# Tuning an antibody against a bacterial glutaredoxin

The starting design is an antibody Fv that sits across strands, loops and helices of a glutaredoxin family protein from a Thermoleophilia bacterium. All structures and binding outcomes here are computed, not measured.

Target: MPESPLLTVYTAHNCSLCDDVREVLEPLAPELSLRVEWVHIDGDPELEARWREQIPVGVLEGRRVFKYRVNEHQLRLRIARLRGNP

Starting design: VH: EVQLVESGGGLVQPGKSLKLSCEASGFTFKVFAMHWVRQAPGRGLESVAYISNSGGRTKYADAVKGRFTVSRDNAKNLLFLQMNILKSEDTAMYYCARTDLDGDYWGQGTMVTVSS VL: DIQMTQSPSSLPASLGDRVTINCQASQDVLKDLNWYQQKPGKAPKLLIYYASNLADGVPSRFSGSGSGRDSSFTISSLESEDIGSYYCQQFIGLLYTFGPGTKLEIK

In silico complex, binder last:
């Protein structure tokens, strides 16, 4: 991969599960050279319709890889496979 | 209802170009990565190309690198495959597809025949 | 790239048999693995997604199991409509990789 992978996390205000995901990702992202984009769905009708019932949801390079909670071991492996690492 | 509809296939001579299109509907196209997959007659399934949801990241099978280009227009819900320098080995049914944790969707396919 | 293998390549079976097809990946793919059925002249049809989940409208006689490098697909009691080719497919990497397929035939 020529660039660091992008994980987009769709979130909302007043979301305790979203806060839990943030706590896992904040230390993990720099360790893995993972770019994390936090996108609030509040007030965006298209994002609300798509994601409201699934937040927090993680989309890695356009493929959903978690919803509600993130597993650190599984995310590490998915990032490794995306990069072509064994 | 999710639908993916491929078009643009046909008979073409070796060395020529062809552009495939895939029109998506029934889902938020711009948030999903998309794929082109092909199947030569009597053969198995083979990935051709990947494009990220934004279009900023692509990956190609070795057999098509440097000849094929995948692109997308998220405003129009369109996925494209530009196929240059076509070879007889590129003869196949071409499908567009979307996969994630909750399953997948495939189009009906469009046939590309590369023959003299 | 992640290589996928399947066994057997061809599977003659009788109506009512329990049929099992195995899939092996060259690297750990977690549960990012699907199973497809393909009839001649048709697009692949998803049967099992995320290793073990039954796709909508798919009969309960179909099942999948496994994770990591080893997965299996089972038809509990073979019916005549189950004739076709079956493919496993990983989706953990950017490019999908498919198994070479298993041709299921009624003998």
């Amino acid at each position: 991969m020529p660039e660091s992978p992008l994980l987009t996390v769709y979130t909302a205000h007043n979301c305790s599960l979203c806060d839990d995901v943030r706590e896992v990702l904040e230390p993990l992202a720099p360790e893995l050279s993972l770019r994390v984009e936090w996108v609030h769905i509040d007030g965006d009708p298209e994002l609300e319709a798509r994601w409201r019932e699934q937040i927090p949801v993680g989309v890695l390079e356009g493929r959903r890889v978690f919803k509600y909670r993130v597993n650190e071991h599984q995310l590490r492996l998915r990032i490794a496979r995306l990069r072509g690492n064994p | 209802e999710v639908q993916l509809v491929e078009s643009g296939g046909g008979l073409v001579q070796p060395g020529k170009s062809l552009k495939l299109s895939c029109e998506a509907s029934g889902f938020t196209f711009k948030v999903f990565a998309m794929h082109w997959v092909r199947q030569a007659p009597g053969r198995g399934l083979e990935s051709v190309a990947y494009i990220s949801n934004s279009g900023g990241r692509t990956k190609y099978a070795d057999a098509v690198k440097g000849r094929f280009t995948v692109s997308r227009d998220n405003a129009k819900n369109l996925l494209f495959l530009q196929m240059n320098i076509l070879k007889s080995e590129d003869t196949a049914m071409y499908y567009c597809a979307r996969t994630d944790l909750d399953g997948d969707y495939w189009g009906q396919g469009t046939m590309v025949t590369v023959s003299s | 790239d992640i290589q996928m293998t399947q066994s057997p390549s061809s599977l003659p079976a009788s109506l009512g048999d329990r049929v099992t097809i195995n899939c092996q990946a060259s690297q750990d793919v977690l549960k990012d693995l699907n199973w497809y059925q393909q009839k001649p002249g048709k697009a692949p049809k998803l049967l099992i997604y995320y290793a073990s989940n039954l796709a909508d409208g798919v009969p309960s006689r179909f099942s999948g199991s496994g994770s990591g490098r080893d997965s299996s697909f089972t038809i509990s009691s073979l019916e005549s409509e189950d004739i076709g080719s079956y493919y496993c497919q990983q989706f953990i990497g950017l490019l999908y990789t498919f198994g070479p397929g298993t041709k299921l035939e009624i003998k």

The prefixes H: and L: mark the binder's heavy and light chains, and target residues have no prefix. Numbering runs sequentially along each chain.

The heavy chain grips the loop at E61 and G62 and forms salt bridges with R64. The light chain hydrogen-bonds to R63 and leans on the helix carrying L77, R78 and R81. Each round mutates the baseline, the best design so far, and only improvements are carried forward.

## Round 1

L:I92 rests against R78 and R81, and its backbone hydrogen-bonds to R63. What does I to D at position L:92 do?

It is predicted to be strongly deleterious, leaving no reliable binding pose. Despite their charge, these arginines probably offer their hydrocarbon stems here, suiting a nonpolar partner.

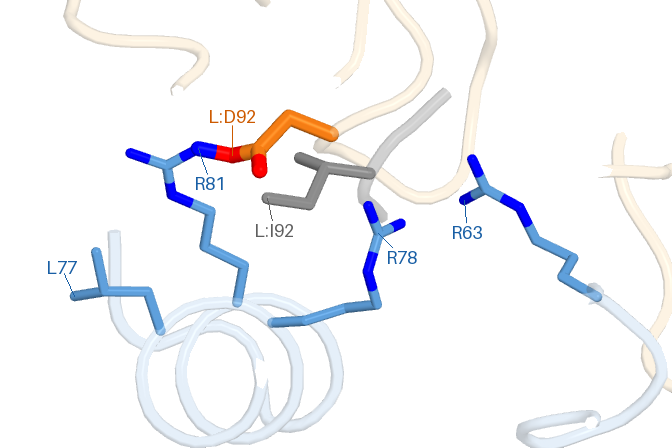
I to D at position L:92, old side chain gray and new orange, with target R63, L77, R78 and R81 in blue. In every panel, a dashed line is a polar contact in that particular model; the text follows the consensus of the predictions, so the two can differ.

## Round 2

What about I to V at position L:92, plus S to G at position H:52, which grazes E61?

The pair comes out behind in the prediction. Valine keeps only the R81 contact, while glycine still grazes E61. Valine may be too short, though neither mutation is tested alone.

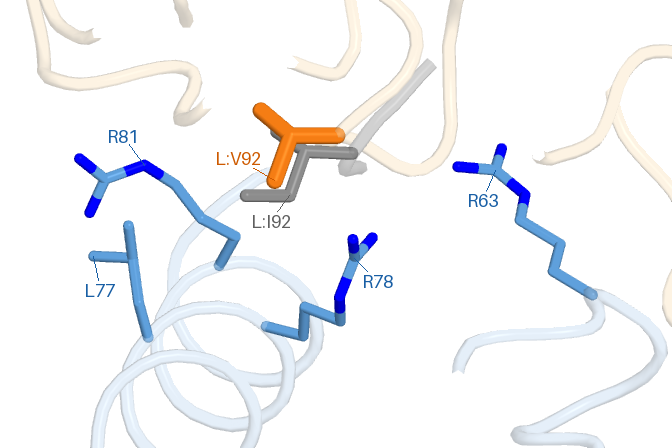
I to V at position L:92, near R78 and R81.

## Round 3

H:L101 lies against R64 and V65. How does L to E at position H:101 fare?

It is expected to hurt. Glutamate touches R64 without a salt bridge and loses V65, so in this setting its charge may go uncompensated.

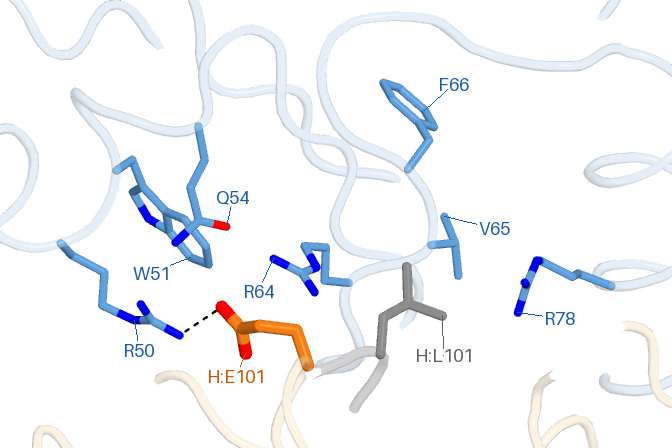
L to E at position H:101, beside R64 and V65.

## Round 4

H:A33 hugs G62 and bonds to its backbone, H:S52 skims E61, and L:L30 covers Q74, L77 and R78. What follows from A to N at position H:33, S to R at position H:52 and L to S at position L:30?

The modelled interface deteriorates sharply, with no dependable pose. The two larger side chains might crowd the target's loop.

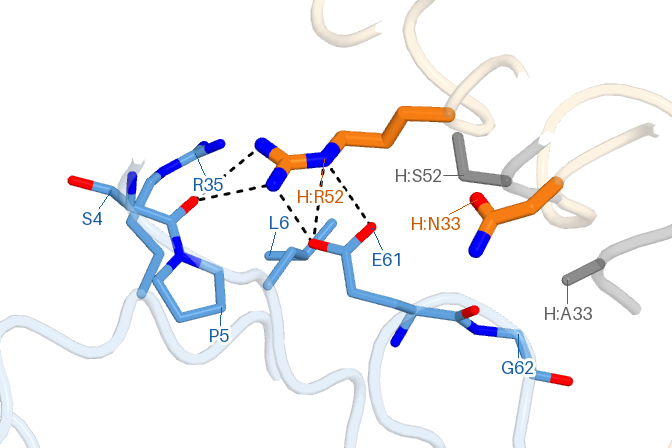
A to N at position H:33 and S to R at position H:52, near E61 and G62.

## Round 5

L:F91 bonds to R63 through its backbone. What if F to Y at position L:91 joins A to G at position H:33 and L to G at position L:30?

The combination is predicted to be neutral and is not kept. The glycines give up packing, but the bonds to G62 and R63 survive. New contacts elsewhere, with F66, Q74 and R81, may compensate.

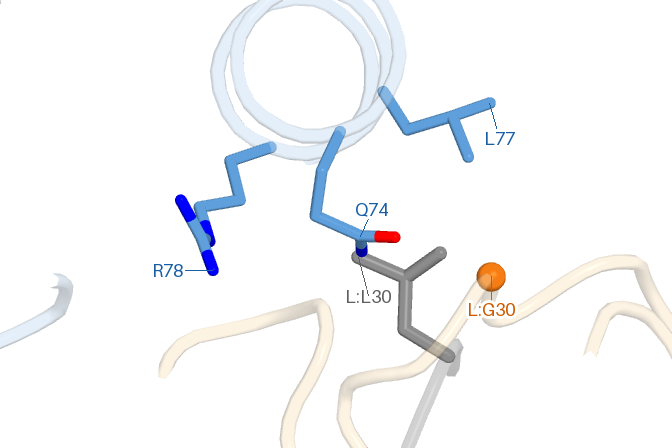
L to G at position L:30, facing Q74, L77 and R78.

## Round 6

H:V31 touches W51, and the L:G93 backbone bonds to R63. How do V to I at position H:31 and G to D at position L:93 perform?

They come out about level in the prediction. Both contacts persist, and L:D93 adds a salt bridge to R81, perhaps offset by L:D28 losing its bond to that arginine.

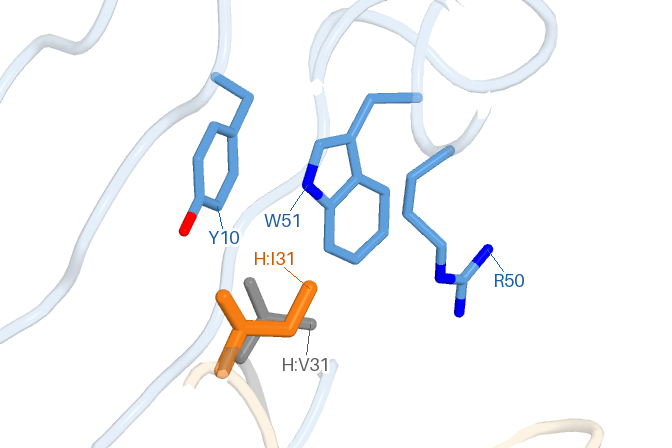
V to I at position H:31, near R50 and W51.

## Round 7

H:R57 forms a salt bridge with E61 and hydrogen-bonds to the backbone of E3 and S4. What happens with R to K at position H:57?

The mutation is predicted to weaken binding. Lysine touches E61 but loses those polar bonds, suggesting that arginine's branched, hydrogen-bonding tip matters beyond its charge.

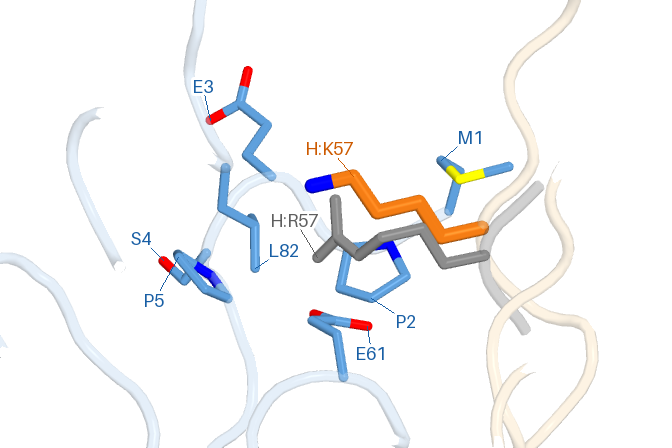
R to K at position H:57, near E3, S4 and E61.

## Round 8

And R to G at position H:57, E61's partner, with G to E at position L:93, beside R63?

This pair falls far behind in the prediction, and no convincing pose emerges. Losing arginine's bonds is a plausible cause, though the glutamate may contribute.

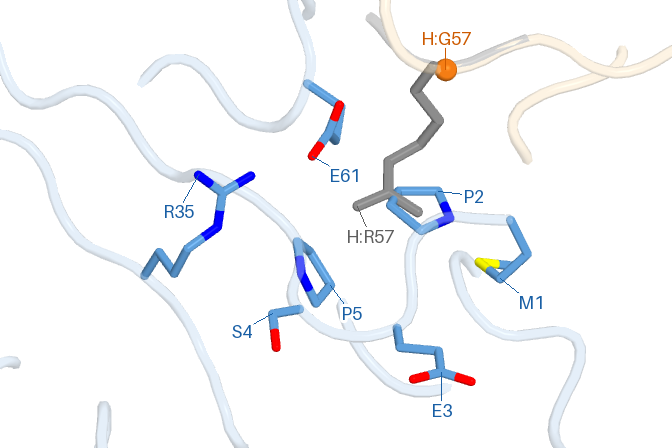
R to G at position H:57, near E3, S4 and E61.

## Round 9

H:F32 leans on R50, while H:D100 and L:D32 form salt bridges with R64 and R78 respectively. What comes of F to N at position H:32, D to W at position H:100 and D to S at position L:32?

The trio is expected to hurt badly, and the binder cannot be placed reliably. Removing two acids opposite arginines while adding a bulky tryptophan may be responsible.

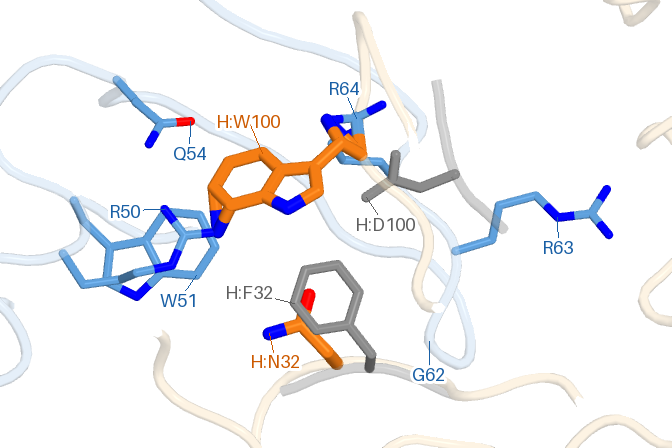
F to N at position H:32 and D to W at position H:100, near R50 and R64.

## Round 10

L:Y50 only brushes Q74 and R78. What does Y to W at position L:50 bring?

The modelled interface deteriorates. Tryptophan reaches V65, but heavy-chain contacts with R50 and W51 disappear, as though the larger ring shifts the binder.

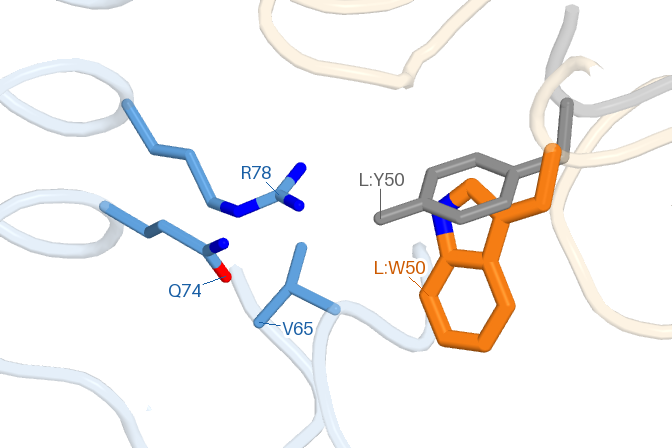
Y to W at position L:50, near V65, Q74 and R78.

## Round 11

H:V31 contacts W51, and H:N53 hydrogen-bonds to the G62 backbone. What about V to D at position H:31 with N to D at position H:53?

Together they are predicted to strengthen binding, and both enter the baseline. H:D31 forms a salt bridge with R50, while H:D53 keeps the G62 bond and adds a backbone bond to E61. Either gain could explain the result.

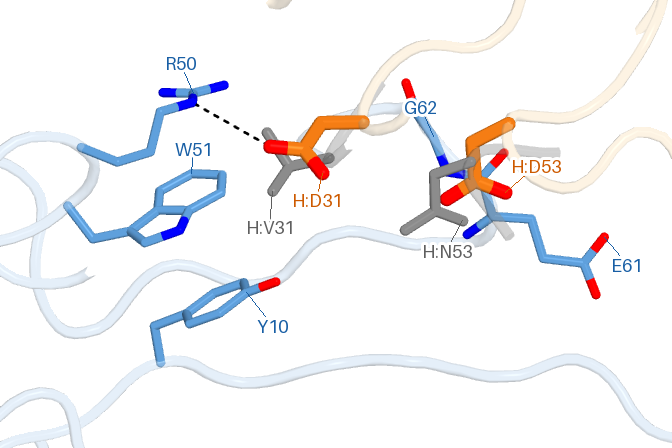
V to D at position H:31 and N to D at position H:53, near R50, E61 and G62.

## Round 12

On this new baseline, how does L to D at position H:101, against R64 and V65, turn out?

It is predicted to be severely deleterious. With no trustworthy pose, there are no contacts to explain why.

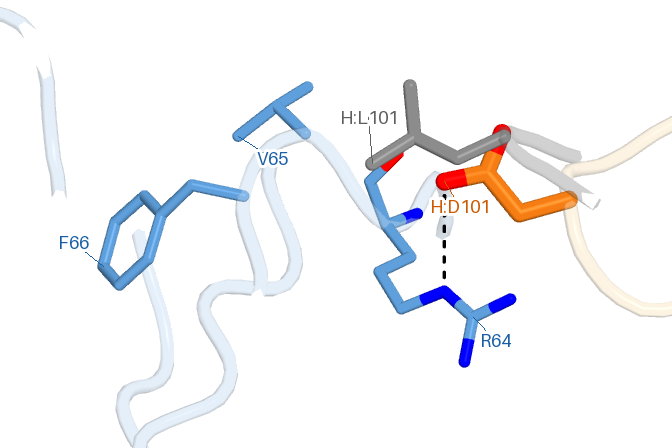
L to D at position H:101, near R64, V65 and F66.

## Round 13

H:T99 and H:D104 lack steady target contacts, whereas L:L94 touches L82 and bonds to R63 through its backbone. What results from T to V at position H:99, D to T at position H:104 and L to P at position L:94?

The modelled interface improves, and all three are kept. Proline retains L82 but not the R63 bond, valine grazes R63, and threonine stays clear. Elsewhere, H:D100 gains a bond to the R64 backbone and L:D32 a salt bridge to R63. The benefit may come indirectly, through loop shape.

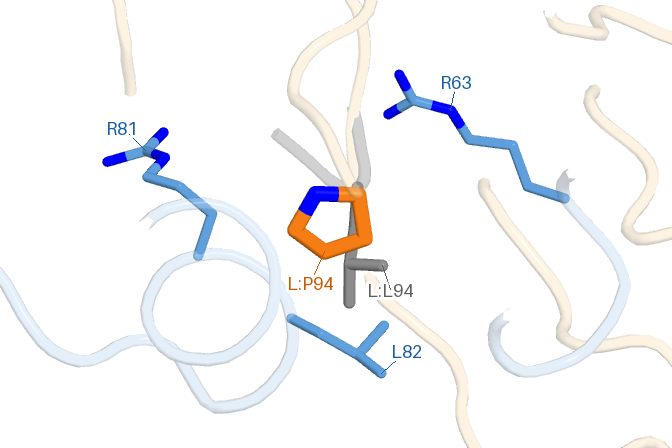
L to P at position L:94, near R63 and L82.

## Round 14

H:F32 meets R50, and L:I92 now lies against L77, R78 and R81. What do F to S at position H:32 and I to L at position L:92 change?

Predicted binding is about the same, so the baseline stands. Serine leaves R50, which H:T28 picks up. Leucine holds L77, R81 and the R63 bond, suggesting that a similarly sized nonpolar residue suffices.

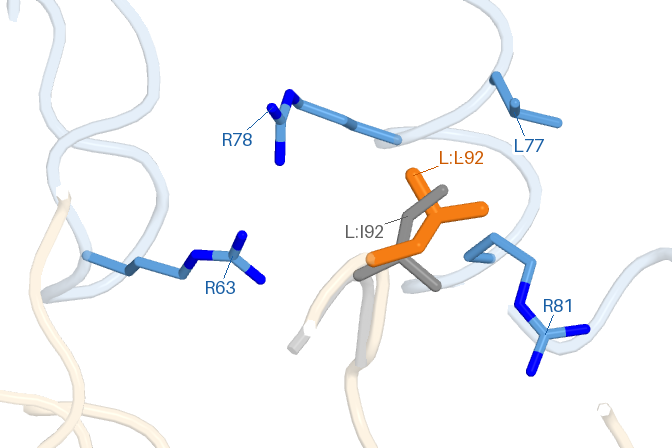
I to L at position L:92, near L77, R78 and R81.

## Round 15

H:G56 has no stable contact, H:L101 rests on R64, and L:Y96 skims R63. What about G to D at position H:56, L to D at position H:101 and Y to L at position L:96?

This set comes out ahead in the prediction and is carried forward. H:D101 forms a salt bridge with R64 as H:D100 loses its own, and contacts at the other two positions are unchanged. Since the same aspartate fares badly in round 12, its effect probably depends on its companions or on the round 13 mutations.

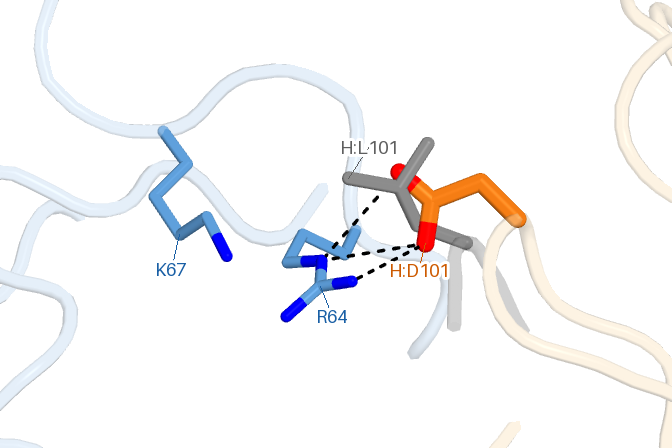
L to D at position H:101, near R64 and K67.

## Round 16

H:K59 touches N85 and P86, bonding to the N85 backbone. What is the effect of K to Y at position H:59?

It is predicted to be beneficial and is kept. Tyrosine settles against M1 and L82 and hydrogen-bonds to the L82 backbone. A ring tipped with a hydroxyl likely suits this mix of greasy side chains and polar backbone.

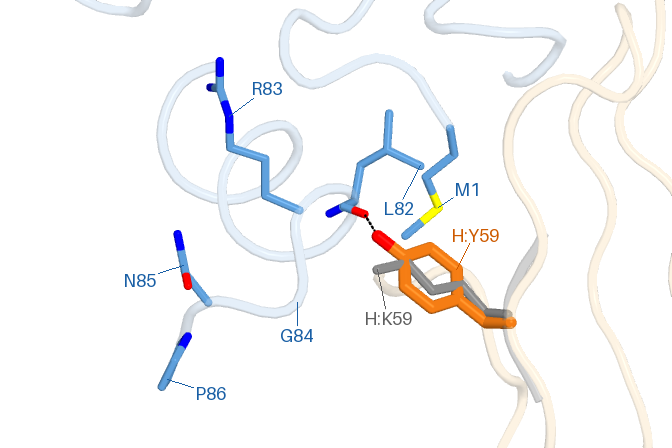
K to Y at position H:59, near M1, L82 and N85.

## What this target wants

The best design is the one from round 16, far ahead of the start in the prediction and with a confidently modelled interface. It carries H:D31, H:D53, H:D56, H:Y59, H:V99, H:D101, H:T104, L:P94 and L:L96.

Final design: VH: EVQLVESGGGLVQPGKSLKLSCEASGFTFKDFAMHWVRQAPGRGLESVAYISDSGDRTYYADAVKGRFTVSRDNAKNLLFLQMNILKSEDTAMYYCARVDDDGTYWGQGTMVTVSS VL: DIQMTQSPSSLPASLGDRVTINCQASQDVLKDLNWYQQKPGKAPKLLIYYASNLADGVPSRFSGSGSGRDSSFTISSLESEDIGSYYCQQFIGPLLTFGPGTKLEIK

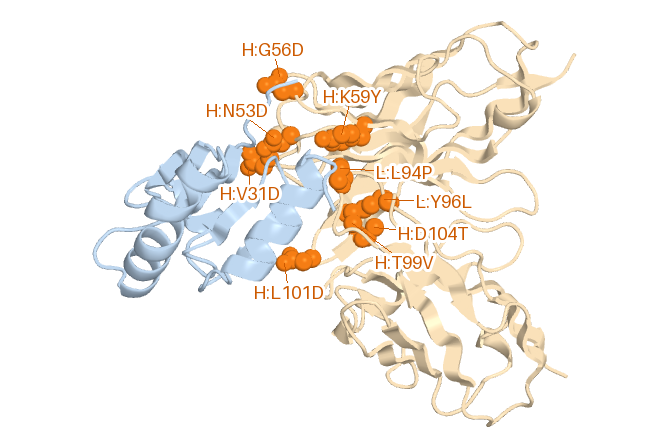
The final complex, target pale blue and binder pale orange, with mutated side chains as orange spheres.

The predictions favor a close grip on E61 and G62, with a small residue at H:33, hydrogen bonds from H:D53 and arginine at H:57. Nearby they favor tyrosine at H:59 against M1 and L82, the only gain isolated to one mutation.

Along the helix, they favor isoleucine or leucine at L:92 against L77 and R81, in an interface where L:P94 covers L82 and L:D32 pairs with R78. An acidic loop at H:100 to H:102 meets R64, although aspartate at H:101 is favored only alongside other changes.

The models argue against aspartate at L:92, tryptophan at L:50, replacing H:R57 and, less certainly, bulk at H:33 and H:52. Even on this arginine-rich surface, whether an added acid is expected to help depends on its position and its neighbors.